The target is a plasmid-related protein from Burkholderiales, possibly a single domain of it.

Target sequence: MFDILKDRYGAVMTLEQLAATLRRRPEGLRMALLKPKSEWAYRLNSHKFYIGRRMYFPTEAVAHLLDSGFELQGGRDGKANFN

Starting binder: DEEEEEEIERLILELIERVLEFKDKPITPEEREEIKAMFRRVLRKIKKSKSSRFKKLRRQILEAIIRVLSFGGSPSFSEFLEFIIEEFIRELQQ

The two are predicted to dock like this:
Amino acid sequence: MFDILKDRYGAVMTLEQLAATLRRRPEGLRMALLKPKSEWAYRLNSHKFYIGRRMYFPTEAVAHLLDSGFELQGGRDGKANFN
Amino acid sequence: DEEEEEEIERLILELIERVLEFKDKPITPEEREEIKAMFRRVLRKIKKSKSSRFKKLRRQILEAIIRVLSFGGSPSFSEFLEFIIEEFIRELQQ
């Protein structure tokens, strides 16, 4: 996963790039991180950092979360329901 | 000012990208000195600013370096990263 994300986004990911990777709307992701209700949201918050006014996430941290089989519960803060 | 902060932001992201290239491969002495020079140049820009935003930016940059570059890597990369972090702290205390 890291090789794919690094090739696409580089060493860090913006909120918008993370949202695209998670198949969520950026504002939906922003709200989920502001009001965390799931383990994935807590873990993403533990990795986020700022330079100036922009929020970033380490690409390797994102890849590690996805590779660990940590299921992204997309239906909880998104409306993308399959079932 | 905001223009200076945005330039520093770009330089820091560029530095992080450059350093990450060596996470899984050896660093030559020339490449180590290049990265150190890039890092020192950025730190000098930050130290010359007397804005209160400069203090916040200093903390943000250290946190960014730690959060992005602390994942995995060889022992030699970890040693280099520790050197970069120590240099950052030393420069900020002057």

Nothing here is measured in the lab: the structures are computed, and every effect is called from those predictions.

The first step changes the binder by p.Lys23Val/p.Pro75Arg, and the variant is predicted to bind worse. Lys23, on helix 1, forms a salt bridge with the target's Glu60, which valine cannot make, while Pro75, on helix 4, has no steady contact. The variant cannot be placed reliably on the target, so the lost bridge is only a suspect. The starting design remains the current lead.

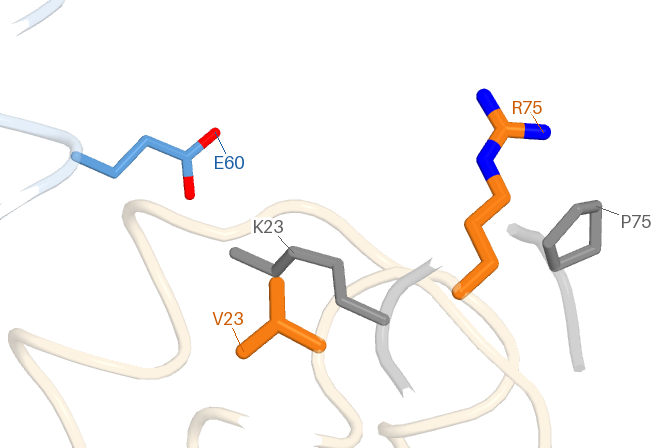
The p.Lys23Val/p.Pro75Arg changes with target Glu60, showing old side chains in gray, new ones in orange and target residues in blue. Dashes in these pictures mark polar contacts in a single prediction; the description keeps to bonds found in a majority of the models.

Next comes p.Glu21Ala, predicted to be a wash. This helix 1 position makes no steady contact as either glutamate or alanine. The binder's Phe71 picks up the target's His47, to no evident benefit, and the change is dropped.

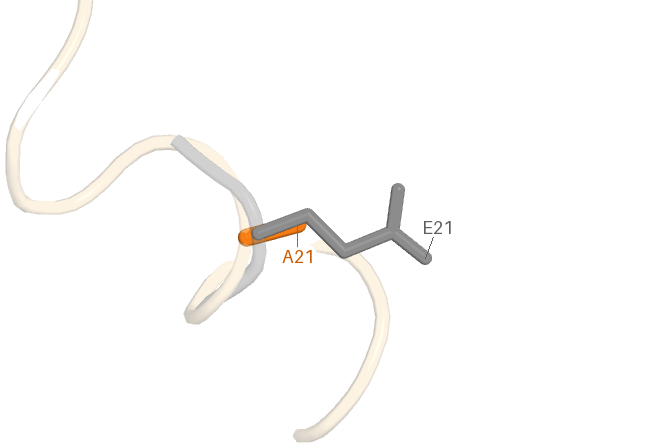
The p.Glu21Ala change, with no target residue near enough to draw.

Carrying p.Glu17Thr/p.Pro75Arg, the binder forms a stronger predicted interaction than the current lead, and takes its place. Glu17, on helix 1, lies against the target's Gly10 and Ala11 and hydrogen-bonds to the Ala11 backbone. The shorter threonine only grazes Ala11 and Val12, and Arg75 stays off the interface.

The packing also rearranges. Binder Ile16 gains target Phe49 and binder Lys23 settles against target Glu60, though binder Asp24 now sits near that same negative charge. On helix 3, Ala64, Arg67 and Val68 lose contact with the target's Ile51, Phe49 and Val12, respectively. A smaller residue at 17 may let helix 1 seat better, but neither change is tested alone.

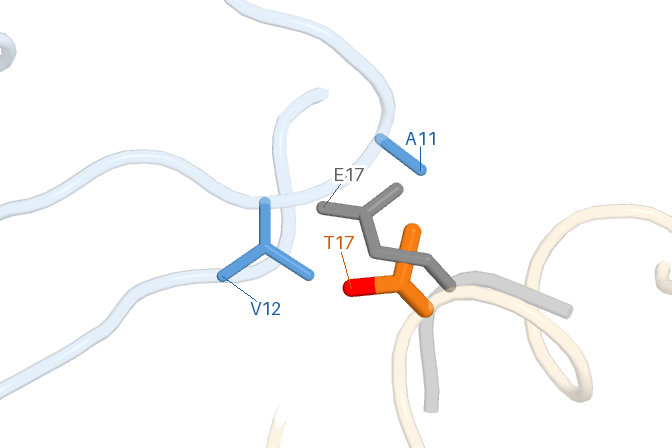
The p.Glu17Thr change with target Ala11 and Val12, the old binder laid onto the new pose.

With p.Phe71Asn, recognition of the target is expected to continue about unaltered. Phe71, on helix 3, spreads over the target's His47, Glu60, Ala61 and His64. Asparagine trades that for a hydrogen bond to His47, which suggests that a large ring is dispensable on this fairly polar patch. The current lead stays.

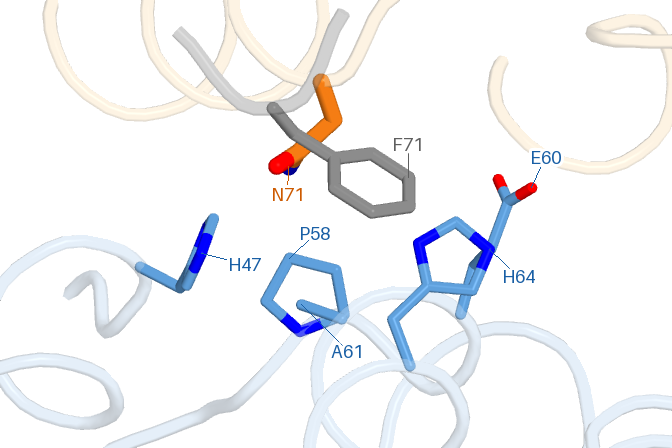
The p.Phe71Asn change with target His47, Pro58, Glu60, Ala61 and His64.

Predicted affinity after p.Glu9Asp/p.Arg67Glu turns out lower, and the pair is dropped. Glu9, on helix 1, touches the target's Ile51 and Gly52, which the shorter aspartate no longer reaches. Arg67, on helix 3, hydrogen-bonds to the backbone of target Asn45 and Ser46. Glutamate cannot donate to backbone carbonyls and bonds to His47 instead. The pose shifts, and binder Leu13, Leu20 and Lys23 lose packing against target Val12, Ala11 and Glu60. Either change could be responsible.

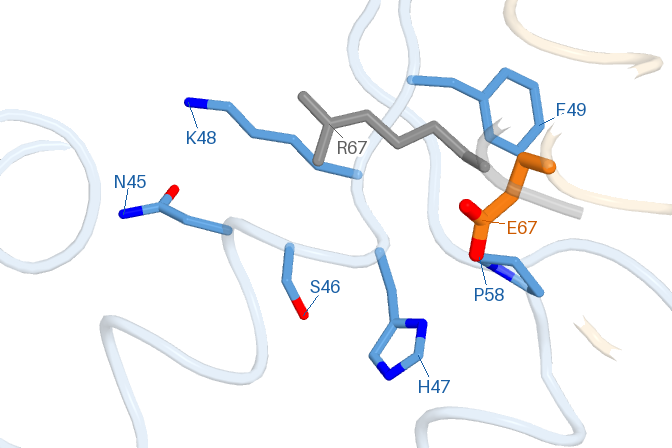
The p.Arg67Glu change with target Asn45, Ser46, His47, Lys48, Phe49 and Pro58.

The p.Ile12Trp/p.Lys23Ala variant is expected to bind worse. On helix 1, tryptophan still meets the target's Ile51, as isoleucine does, but alanine gives up the salt bridge and just brushes target Glu60. Binder Leu13, Gln60 and Arg67 also lose packing against target Val12, Ile51 and Ser46. Crowding by the indole and loss of the bridge are both plausible causes, and neither change is kept.

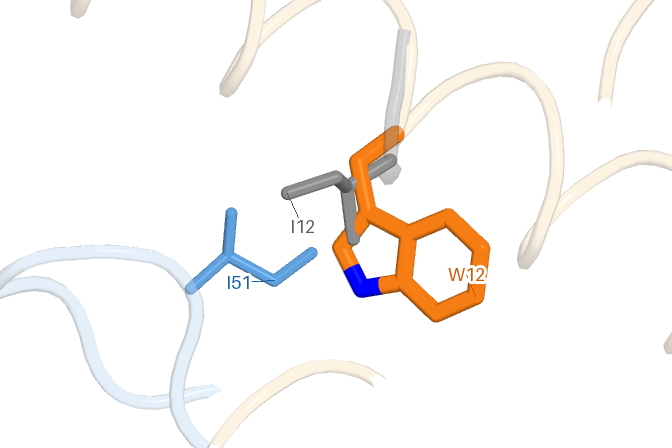
The p.Ile12Trp change with target Ile51.

The following step, p.Arg67Tyr, is predicted to be a large impairment and is discarded. Arginine rests on the target's Ser46 and bonds to the backbone there and at Asn45, whereas with tyrosine no dependable complex emerges. Since this change comes alone, position 67 clearly matters to the prediction. I would infer that a rigid ring cannot stand in for a long, flexible hydrogen-bond donor.

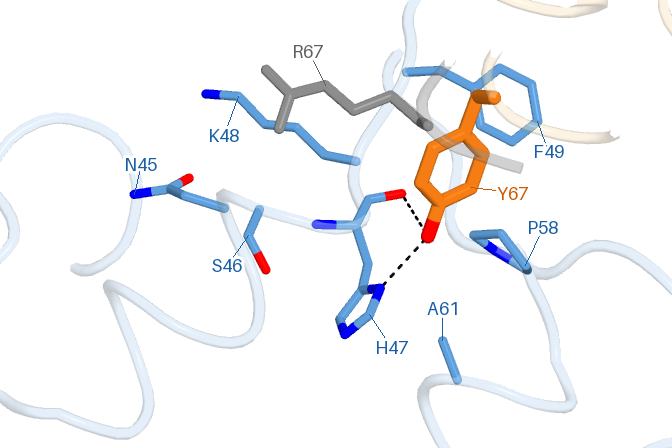
The p.Arg67Tyr change with target Asn45, Ser46, His47, Lys48, Phe49, Pro58 and Ala61.

With p.Glu9Arg/p.Gln60Phe, the modelled interaction is far weaker than that of the current lead, which stays. The binder's Gln60, on helix 3, lies along target Tyr50, Ile51 and Gly52 and hydrogen-bonds to the Gly52 backbone, with binder Glu9 on the same stretch. Phenylalanine cannot make that bond, and arginine brings positive charge near the target's Arg54. The variant's placement is too uncertain to tell which matters.

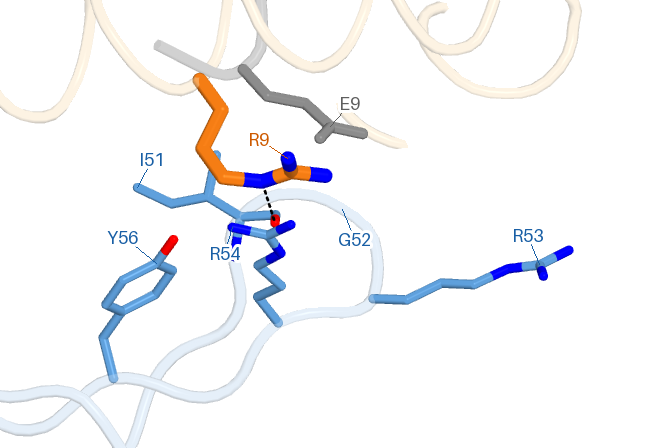
The p.Glu9Arg change with target Ile51, Gly52, Arg53, Arg54 and Tyr56.

Should p.Ile16Thr/p.Phe71Asn be made, recognition is expected to deteriorate, so the pair is left behind. Asn71 again bonds to the target's His47. Thr16, on helix 1, still touches target Phe49, but binder Leu13 loses target Val12. Because p.Phe71Asn alone is neutral on this same lead, suspicion falls on threonine, a smaller and more polar partner for an aromatic ring.

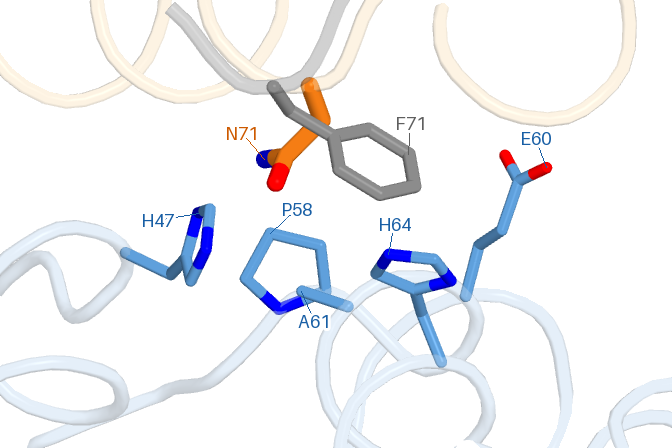
The p.Phe71Asn change beside target His47, Pro58, Glu60, Ala61 and His64.

Computed affinity following p.Phe71Leu comes out higher, and this becomes the current lead. Where phenylalanine covers the target's His47, Glu60, Ala61 and His64, leucine sits against His47 and Pro58. Binder Glu9 also gains a salt bridge with target Arg54. A compact aliphatic side chain seems to fit beside the proline better than either the ring or the polar asparagine.

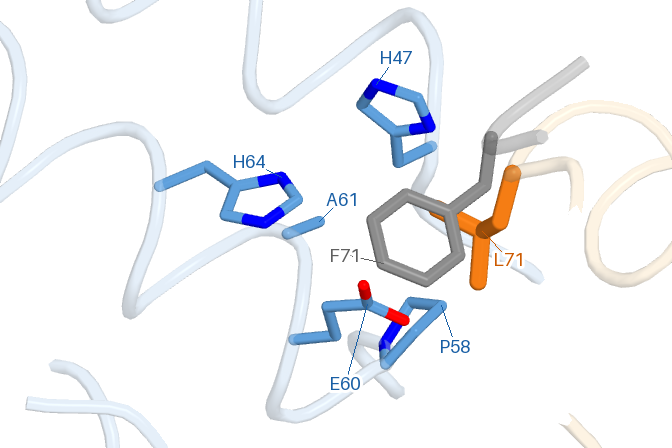
The p.Phe71Leu change with target His47, Pro58, Glu60, Ala61 and His64.

The p.Ile12Gln variant is predicted to bind worse and is not kept. Glutamine still touches the target's Ile51, but an amide is presumably a poorer partner for that hydrocarbon side chain. Nearby, binder Glu9 touches target Gly52 and loses its bridge to Arg54, and the binder's Arg53 comes close to the like-charged Arg53 of the target.

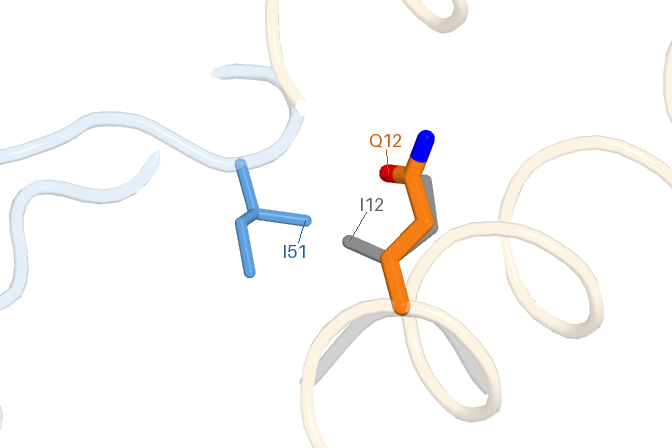
The p.Ile12Gln change with target Ile51.

For p.Ile12Gln/p.Glu21Ala/p.Arg41Lys, the computed verdict is an impairment, and the current lead stays. Gln12 again lies against the target's Ile51, and binder Glu9 again touches target Gly52. Position 21 and position 41, on helix 2, make no steady contact before or after. The simplest reading is that the glutamine carries its penalty along and the other changes do not offset it.

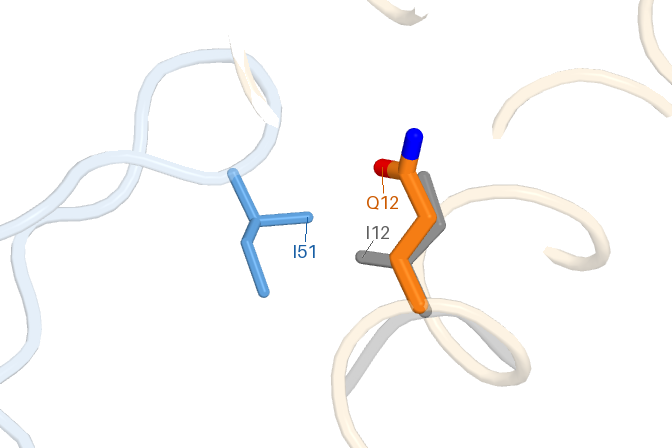
The p.Ile12Gln change beside target Ile51.

Carrying p.Phe22His, the binder forms a predicted interaction that about matches the current lead's. Neither ring at this helix 1 position engages the target steadily, which fits the lack of effect. Phe22 is retained.

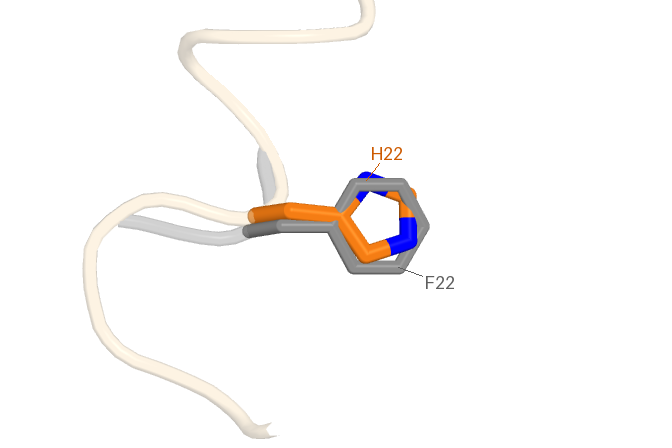
The p.Phe22His change, with no target residue near enough to draw.

With p.Lys23Val/p.Arg41Lys, recognition is expected to stay about the same, and the pair is not adopted. Valine touches the target's Glu60 without the salt bridge, and Lys41 stays away from the target. Binder Thr17, Leu20 and Asp24 gain target Val12, Pro58 and Phe2, while binder Glu9 loses its bridge to Arg54 and Leu13 loses Val12. The new packing may compensate for the losses.

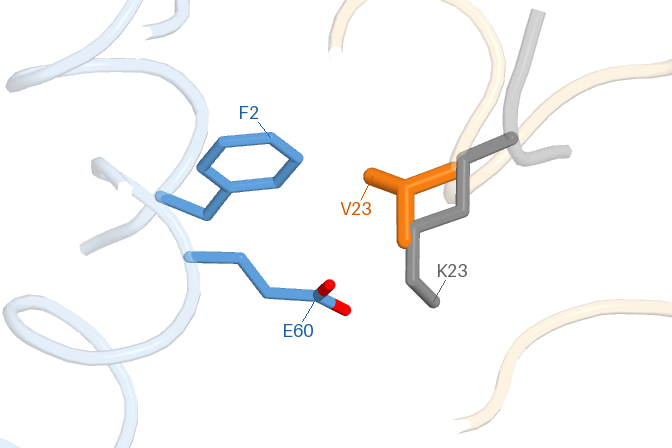
The p.Lys23Val change with target Phe2 and Glu60.

Predicted affinity after p.Glu9Lys/p.Lys25Ser/p.Glu79Ala turns out higher, and all three changes enter the current lead. Lys9 keeps the contact with target Ile51 but gives up glutamate's salt bridge to Arg54. Position 25, in a loop, and position 79, on helix 4, make no steady contact either way. Binder Leu20 gains target Pro58, while Leu13 and Lys23 lose packing against target Val12 and Glu60.

These contacts do not really explain the gain, and no single change can be credited. They do show that the Arg54 bridge is expendable and that position 9 can tolerate a positive charge.

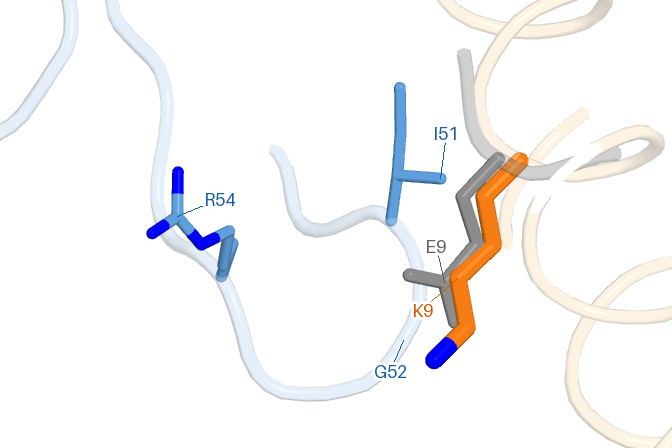
The p.Glu9Lys change with target Ile51, Gly52 and Arg54.

The p.Glu6Asp variant is predicted to bind about equally. It shortens an acidic side chain near the start of helix 1, where neither version makes steady contact with the target, and it is not carried forward.

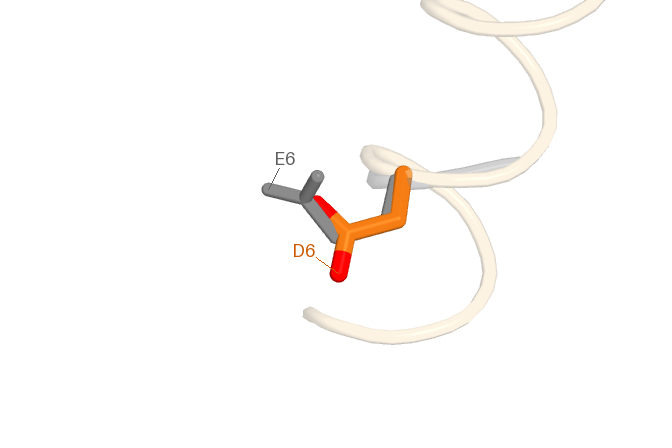
The p.Glu6Asp change, with no target residue near enough to draw.

Made on its own, p.Lys23Val is a predicted impairment and is dropped. The salt bridge to target Glu60 gives way to simple packing. Binder Thr17 gains target Val12, but Leu20 loses target Ala11. The bridge appears useful in this lead, although the earlier neutral result with p.Lys23Val/p.Arg41Lys shows that its worth depends on the surroundings.

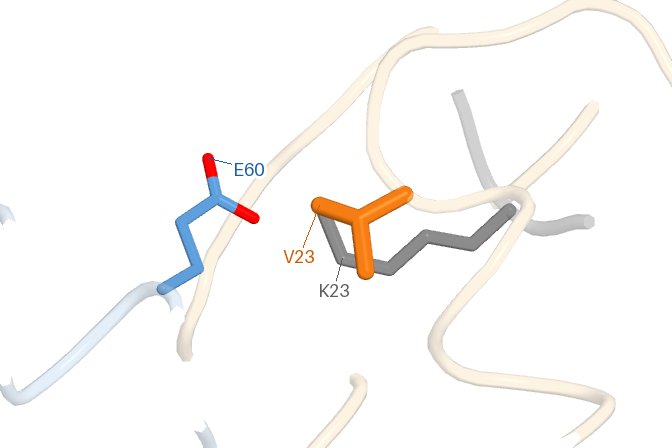
The p.Lys23Val change with target Glu60.

With p.Glu2Lys/p.Glu21Ala/p.Asp24Lys, the modelled interaction is far weaker, and the current lead stays. Glu2, on helix 1, has no steady contact, Glu21 now skims the target's Ala11, and Asp24, in a loop, sits near the like-charged target Glu60. Lysine at 24 might be expected to relieve that repulsion, yet the variant finds no reliable docking position. The old contacts do not explain this, though the marked shift toward positive charge may contribute.

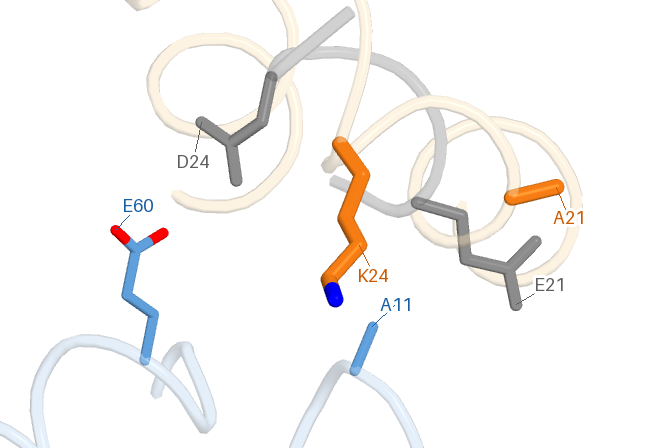
The p.Asp24Lys and p.Glu21Ala changes with target Ala11 and Glu60, the variant laid onto the earlier design's pose.

Should p.Lys23Val/p.Asp24Lys be made, recognition is predicted to deteriorate, and the pair is dropped. Val23 merely touches the target's Glu60, Lys24 takes over the salt bridge, and binder Thr17 gains target Val12. Even with the like-charge pairing gone, a bridge from the loop evidently does not make up for replacing Lys23.

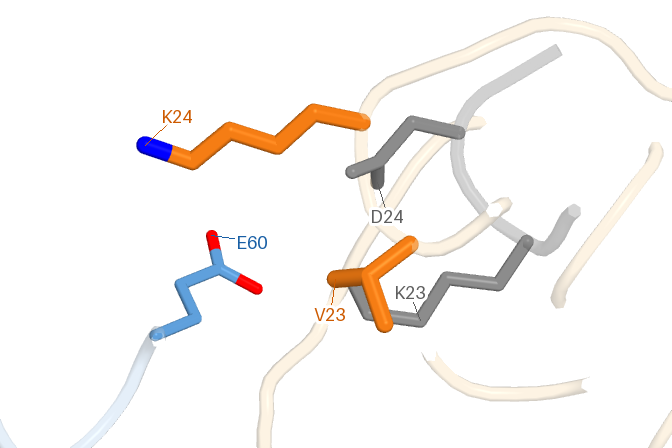
The p.Asp24Lys and p.Lys23Val changes with target Glu60.

The best design overall therefore carries p.Glu9Lys/p.Glu17Thr/p.Lys25Ser/p.Phe71Leu/p.Pro75Arg/p.Glu79Ala. It is predicted to bind far better than the starting design, with a confidently modelled interface.

Final binder: DEEEEEEIKRLILELITRVLEFKDSPITPEEREEIKAMFRRVLRKIKKSKSSRFKKLRRQILEAIIRVLSLGGSRSFSAFLEFIIEEFIRELQQ

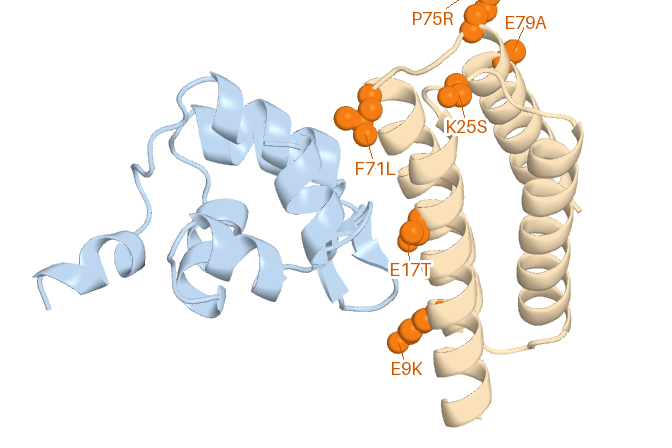
The whole final complex, with the target in pale blue, the binder in pale orange and side chains that differ from the start as orange spheres.

For this target, the predictions favor hydrophobic side chains on binder helices 1 and 3 covering its exposed strands. Binder Ile12, Leu13 and Leu57 gather around target Ile51, with Leu13 also reaching Tyr56. Binder Ile16 and Ala64 meet target Phe49, and Leu20 spans target Ala11 and Pro58. At binder position 71, leucine against target His47, Pro58 and Ala61 is preferred to phenylalanine or asparagine. Position 9 needs enough length to reach Ile51, it seems, but not a negative charge.

Around that patch, the predictions favor keeping the binder's polar anchors: Arg67 bonding to the target backbone at Asn45, Ser46 and Lys48, Gln60 bonding to the backbone of target Gly52, and Lys23 pairing with target Glu60. Thr17, Ser25, Arg75 and Ala79 come with improvements, but only in combination with other changes.

The predictions argue against glutamine at binder position 12, tyrosine at 67 and, in the final design, valine at 23. Less certainly, since these come only in combinations, they disfavor tryptophan at 12, threonine at 16, lysine at 24, phenylalanine at 60 and glutamate at 67.